Biochemist: The target is an Mga helix-turn-helix domain protein from Streptococcus ictaluri, possibly just one domain of it. The binder is an antibody Fv, numbered sequentially along each chain.

Target: MKIDHLMTKDRSAQYQMMRSLHKVKNGLALKDLMTQLKLSKVTLIKYIDQLNHLFKDKEIVACLSSDEDSLYLEMSTYLSWTSIQSLLLEDSLSYQNE

Starting Fv: VH: EVQLVESGGGLMRPGGSLKLSCAASGFTFSDFDFSWVRQTPEKRLEWVAYILSRGGNEYYADTEKGRFTISRDNAKNTLYLQLSSLKIEDTAMYYCVRIVTEDEKDEYWGQGTSVTVSS VL: DIKMTQSPSSMYASLGERVTFTCKASQDVDGSVSWFQQRPGKSPKTLIYRADELLDGVPSRFSGSGSGQDYSLTISSLEYEDMGVYFCLQALRTPPTFGGGTKLELK

Folding the sequences together gives this model.
Amino acid sequence: MKIDHLMTKDRSAQYQMMRSLHKVKNGLALKDLMTQLKLSKVTLIKYIDQLNHLFKDKEIVACLSSDEDSLYLEMSTYLSWTSIQSLLLEDSLSYQNE
Amino acid sequence: EVQLVESGGGLMRPGGSLKLSCAASGFTFSDFDFSWVRQTPEKRLEWVAYILSRGGNEYYADTEKGRFTISRDNAKNTLYLQLSSLKIEDTAMYYCVRIVTEDEKDEYWGQGTSVTVSS
Amino acid sequence: DIKMTQSPSSMYASLGERVTFTCKASQDVDGSVSWFQQRPGKSPKTLIYRADELLDGVPSRFSGSGSGQDYSLTISSLEYEDMGVYFCLQALRTPPTFGGGTKLELK
């Protein structure tokens, strides 16, 4: 199922960013994410900030952190990927119905 | 052998402060998330705080917001819980927990350190 | 806060019996449920995370299941060392919250 087709374009890009980070243990290079998602650095930083605010607003133990070169997803091992997936879908549907 | 040894508990009056420690050994400390969980005299378990492996991101139960601080010193392999403005309701056995990971599906609890708050 | 309700507060069972513990969340917790055992006089021990993922070293007679608001832990054939109190935890939302526990005693 291609759940990202049910999202806004910004949330779809953020979903793909999260999915890529979830698949790896040691983070991804910022430039590789920019290339993969066809994003500017400014937009990537904006998406990181938006996701971190969403996690905080929804009271989820998850955080995106970066160093100079790489982006990391840290999330509680108790959380499942489907929980993150559902969060992003529900938020996208709420936005569309405003 | 994985070991988690809590210390720093004691008998306190309301309004006091304590700093709990959890000394860890037998594993790469920086690879793991940690939590503090307490057990009340009524045997209820209460989550207190959580710290992610990379540090700098801490999460707290609402009732401990602003009074308790979780921290870690990866160089000393030690987890901390600073308790401030203690209340009688903070009386509990405090456990350090090394959180399960995808790579190591083990989760370890220490033996606990006792905090008693009474007037 | 999400309330986790465990009932009954205690159960009696015989060796070899199949035992099921239940836990109900006050809202959907998307499978972010862990199960813990506390033997008399011991620290808690984690058995299961993410509803059905068994930790290493936990006997295969233990299993977890559930979705949404309803979760369960099953012991397929009760052994003497299984006596103790069993707790569930939701960890989807901060603060993570434990159920009140179910005490398992030998009949």

Where is the site?

Structural biologist: It spans the target's Lys58 to Ser65 and Tyr72 to Glu90, covering strands, loops and helices, plus Lys25. The structures and binding effects here, however plausible, are predictions rather than measurements.

Biochemist: Each candidate is compared with the template, the best design so far. Does heavy-chain I99V + light-chain R50A leave predicted binding intact?

Structural biologist: No, it impairs it severely. In the template, heavy-chain Ile99 rests against target Tyr78, and light-chain Arg50 hydrogen-bonds to the target backbone at Thr77 and Leu79. Alanine cannot make those side-chain bonds, but the candidate has no reliable pose, so neither mutation can be singled out.

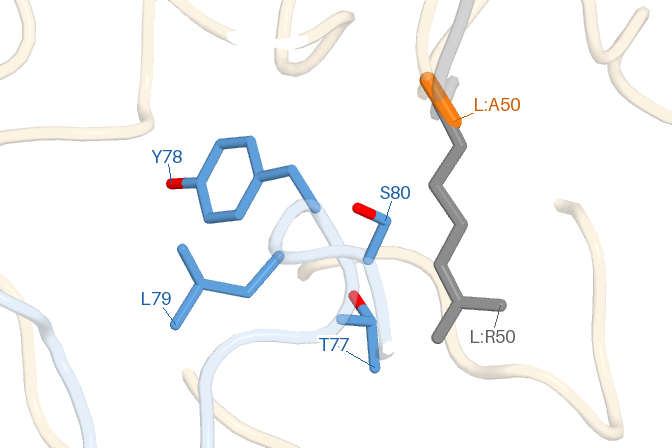
Light-chain R50A near target Thr77 to Ser80, with the old side chain gray, the new one orange and target residues blue. Here and below, any dashes link polar atoms that lie close in one sampled model; only those that persist from model to model count as bonds in the text.

Biochemist: Does heavy-chain V100L + E107L weaken or strengthen the modelled grip?

Structural biologist: Weakens it greatly. Heavy-chain Val100 lies against target Thr77, while Glu107 hydrogen-bonds to target Tyr78. Leucine cannot replace that glutamate's bond, though the new pose is too uncertain to confirm a cause.

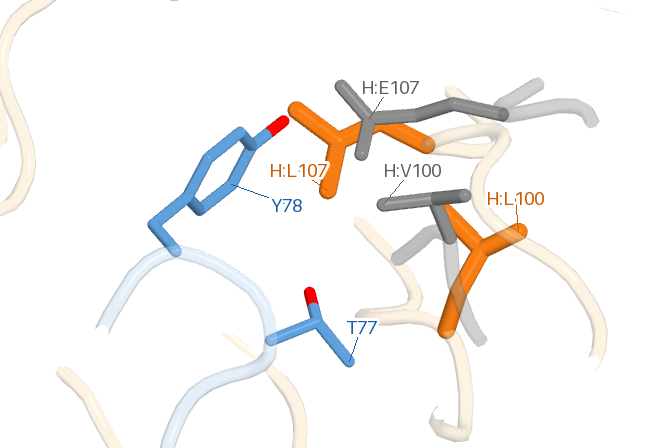
Heavy-chain V100L + E107L near target Thr77 and Tyr78.

Biochemist: Would heavy-chain D33S + V100W help or hurt the predicted interaction?

Structural biologist: Hurt. Ser33 gains a hydrogen bond to target Glu74, and Trp100 adds one to target Thr77. However, light-chain Tyr49 loses its packing against target Thr77 and Tyr78, perhaps displaced by the bulky tryptophan.

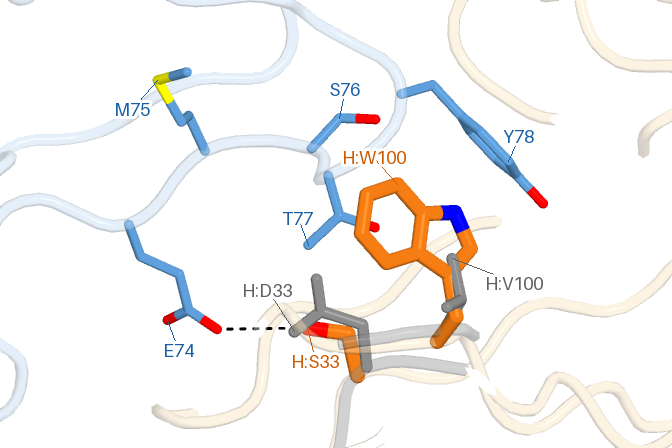
Heavy-chain D33S + V100W near target Glu74 to Tyr78.

Biochemist: With heavy-chain L52I + light-chain D30E, is the expected binding stronger or weaker?

Structural biologist: Weaker. Leu52 sits against target Glu74, and the Asp30 backbone bonds to target Ser83. Both mutations are conservative, but the candidate's placement is uncertain, leaving the loss unexplained.

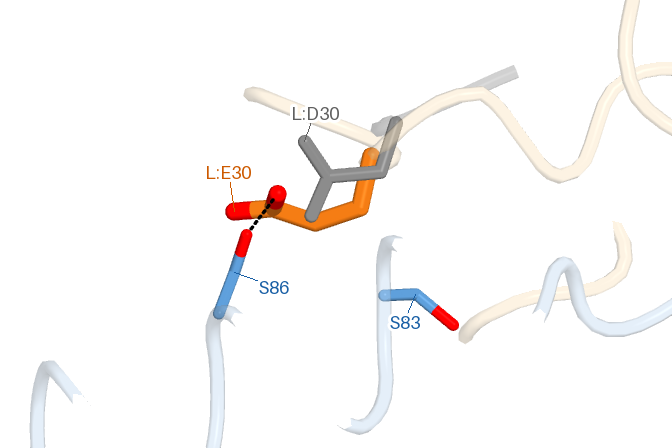
Light-chain D30E near target Ser83 and Ser86.

Biochemist: Give me a call on heavy-chain E102D + light-chain G31D: keep, cut or indifferent?

Structural biologist: Keep; predicted binding improves, making this the template. Position 102 only grazes target Thr77 either way, and Asp31 newly brushes target Ser80 and Thr82. Neighbouring light-chain Asp30 and Ser32 gain hydrogen bonds to target Ser80, while light-chain Arg50 trades its bond to target Leu79 for packing. Replacing glycine may settle CDR-L1, but neither mutation appears alone.

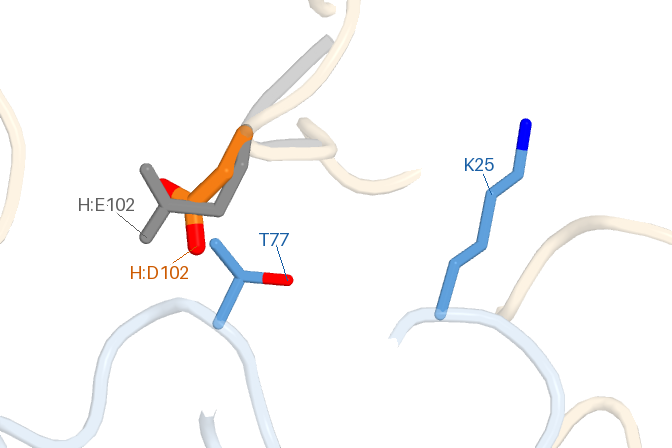
Heavy-chain E102D near target Lys25 and Thr77.

Biochemist: Does heavy-chain G55S leave modelled binding intact?

Structural biologist: Yes, and it improves it greatly, so the template takes it up. Gly55 makes no lasting contact, whereas Ser55 hydrogen-bonds to target Glu74 through both backbone and side chain. Heavy-chain Ser53 gives up a bond there, so the gain plausibly reflects better-placed donors around the carboxylate.

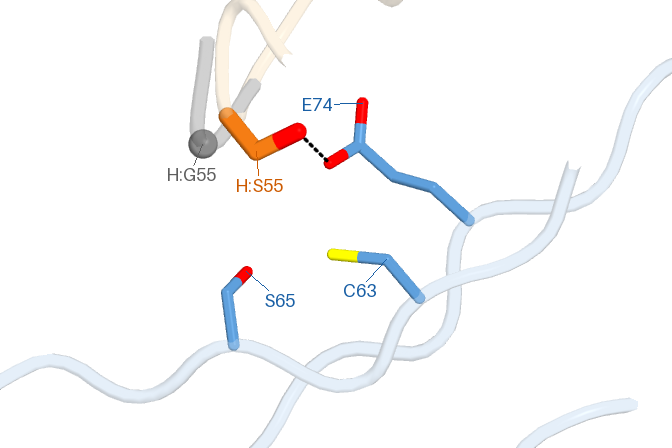
Heavy-chain G55S near target Cys63, Ser65 and Glu74.

Biochemist: Does light-chain A91G weaken or strengthen the predicted grip?

Structural biologist: Neither; it is essentially unchanged, and the template stands. Ala91 presses on target Tyr78, which glycine scarcely reaches. That methyl group seems dispensable.

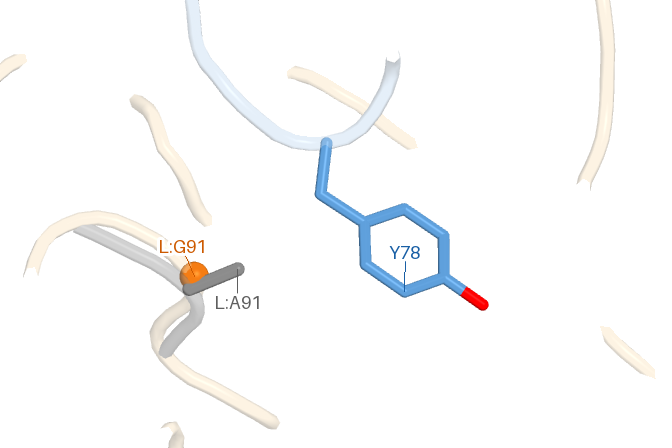
Light-chain A91G near target Tyr78.

Biochemist: Would heavy-chain Y50L help or hurt the computed interaction?

Structural biologist: Neither, really, so tyrosine stays. Its ring covers target Val61 and Ser76, while leucine only skims Val61. Heavy-chain Tyr59 also loses its bond to the target's Ala62 backbone. Apparently this template can spare those contacts.

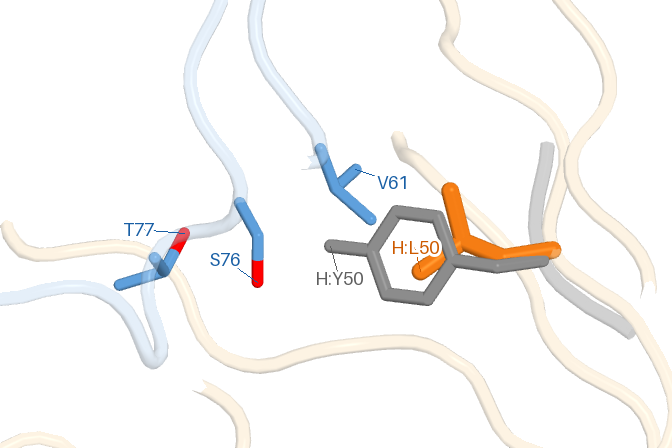
Heavy-chain Y50L near target Val61, Ser76 and Thr77.

Biochemist: Would light-chain Y49D give a stronger or weaker binder in the model?

Structural biologist: Much weaker. This framework tyrosine lies against target Thr77 and Tyr78; aspartate reaches only Tyr78. Heavy-chain Val100 and Glu107 also lose their packing on that ring, and Val100 its backbone bond to Thr77. A short, charged side chain probably suits this closely packed spot poorly.

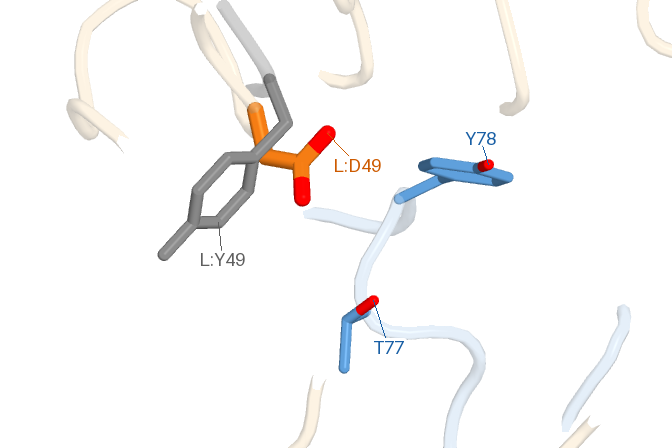
Light-chain Y49D near target Thr77 and Tyr78.

Biochemist: Light-chain A91G + P96F: keep, cut or indifferent?

Structural biologist: Keep; predicted binding improves, and both enter the template. Pro96 has no steady contact, but Phe96 settles against the hydrophobic surfaces of target Val61 and Tyr78. Heavy-chain Tyr50 also gains a bond to target Ser76. Since A91G alone is neutral, phenylalanine probably drives the gain, though it may need the room glycine leaves.

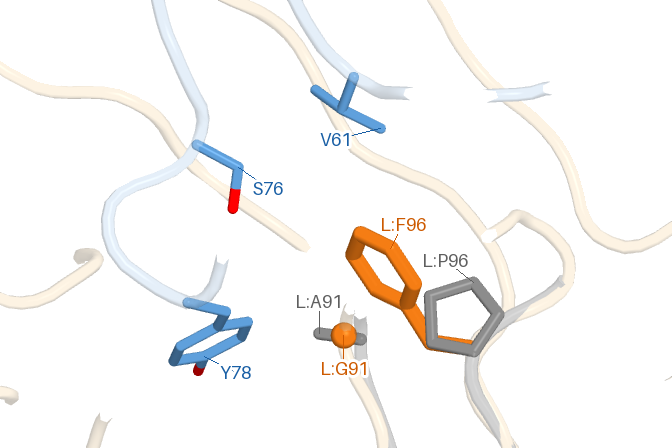
Light-chain A91G + P96F near target Val61, Ser76 and Tyr78.

Biochemist: Does heavy-chain L52Y + R54Y leave expected binding intact?

Structural biologist: No, it impairs it badly. Tyr54 keeps arginine's contacts with target Tyr72 and Glu74. Tyr52 reaches beyond leucine's packing on target Val61 and Glu74, adding bonds to the target backbone. Yet heavy-chain Ser53 loses its backbone bond to Glu74, and Tyr50 its bond to target Ser76. Crowding, or losing a positive charge beside Glu74, could outweigh the additions.

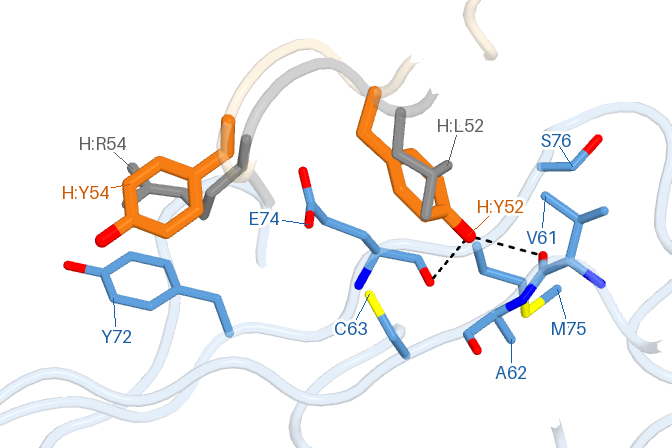
Heavy-chain L52Y + R54Y near target Val61 to Cys63, Tyr72 and Glu74 to Ser76.

Biochemist: Does light-chain L92T weaken or strengthen the modelled grip?

Structural biologist: Neither, so the template is unchanged. Threonine gives up most of leucine's contact with target Ser83, while light-chain Asp30 gains bonds to target Ser83 and Ser86, possibly compensating.

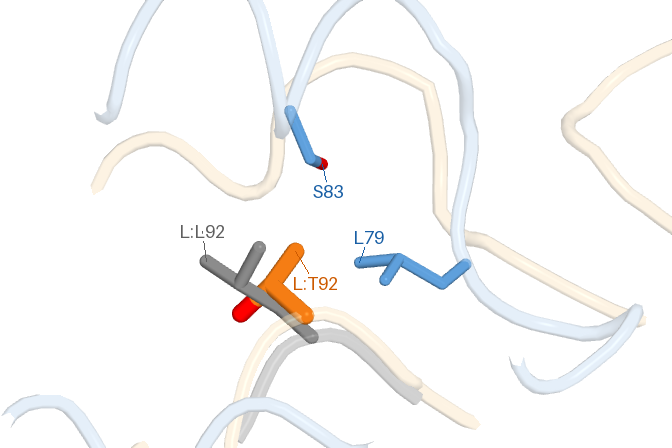
Light-chain L92T near target Leu79 and Ser83.

Biochemist: Would heavy-chain L52R + Y59V help or hurt the predicted interaction?

Structural biologist: Hurt. Both positions still touch target Val61, and Arg52 adds a bond to the target's Glu74 backbone. However, heavy-chain Tyr50 lets go of target Ser76, and light-chain Ser32 loses a bond to target Ser80. Arginine may sit poorly beside hydrophobic Val61, but the smaller Val59 could equally be responsible.

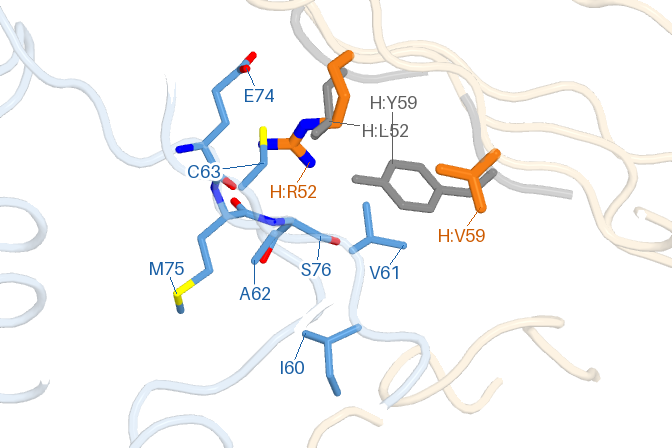
Heavy-chain L52R + Y59V near target Ile60 to Cys63 and Glu74 to Ser76.

Biochemist: With light-chain Y49L + L92Y, is the predicted binder stronger or weaker?

Structural biologist: Neither; it is comparable, and the template remains. Leu49 keeps tyrosine's contact with target Thr77 and adds Tyr78, while Tyr92 meets target Ser83 as leucine does. Set beside the aspartate result, this suggests position 49 needs hydrophobic bulk, not necessarily a ring.

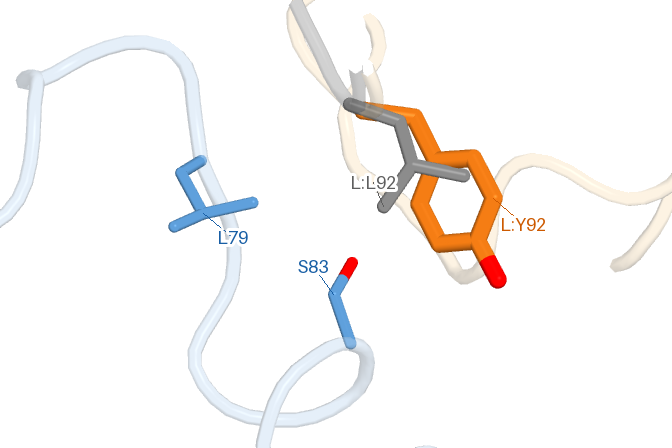
Light-chain L92Y near target Leu79 and Ser83.

Biochemist: Heavy-chain Y50F: keep, cut or indifferent?

Structural biologist: Indifferent; predicted binding is flat, so tyrosine stays. Phenylalanine still covers target Val61 and Ser76 but cannot hydrogen-bond to Ser76, so the hydroxyl seems to contribute little.

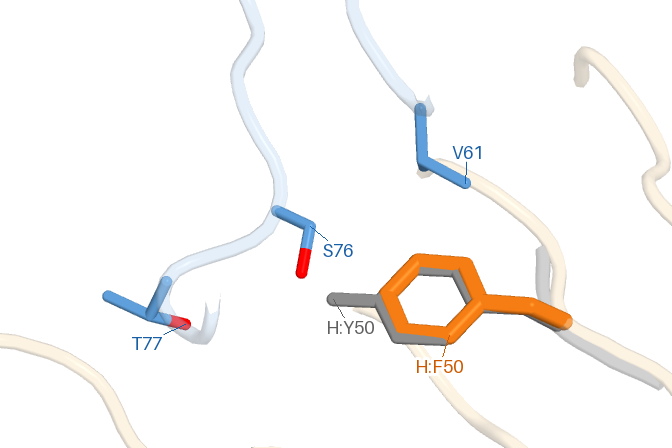
Heavy-chain Y50F near target Val61, Ser76 and Thr77.

Biochemist: Which design is best overall?

Structural biologist: The one carrying heavy-chain G55S + E102D and light-chain G31D + A91G + P96F. Its modelled interface is confident, and its predicted binding is far better than the starting design's.

Final Fv: VH: EVQLVESGGGLMRPGGSLKLSCAASGFTFSDFDFSWVRQTPEKRLEWVAYILSRSGNEYYADTEKGRFTISRDNAKNTLYLQLSSLKIEDTAMYYCVRIVTDDEKDEYWGQGTSVTVSS VL: DIKMTQSPSSMYASLGERVTFTCKASQDVDDSVSWFQQRPGKSPKTLIYRADELLDGVPSRFSGSGSGQDYSLTISSLEYEDMGVYFCLQGLRTPFTFGGGTKLELK

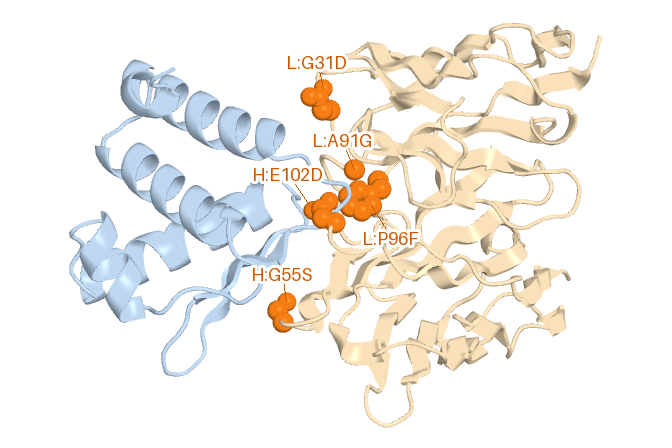
The final complex, with the target pale blue, the binder pale orange and side chains that differ from the start as orange spheres.

Biochemist: What does this target want from a binder?

Structural biologist: The predictions favor well-placed hydrogen-bond donors around target Glu74, especially heavy-chain Ser55, supported by the backbones of Ser53 and Arg54.

At target Thr77 and Tyr78, they favor hydrophobic packing from heavy-chain Ile99 and Val100 and light-chain Tyr49 or Leu49, with light-chain Phe96 bridging Tyr78 and Val61. Heavy-chain Glu107 and light-chain Arg50 add hydrogen bonds there, and light-chain Asp30 and Ser32 engage target Ser80. Heavy-chain position 50 and light-chain position 92 look tolerant.

The clearest thing to avoid is aspartate at light-chain 49. Enlarging heavy-chain Val100, or replacing heavy-chain Leu52, Arg54 or Glu107 or light-chain Arg50, also looks risky, though that evidence comes only from paired mutations. Extra hydrogen bonds do not ensure better predicted binding when neighbouring contacts are lost.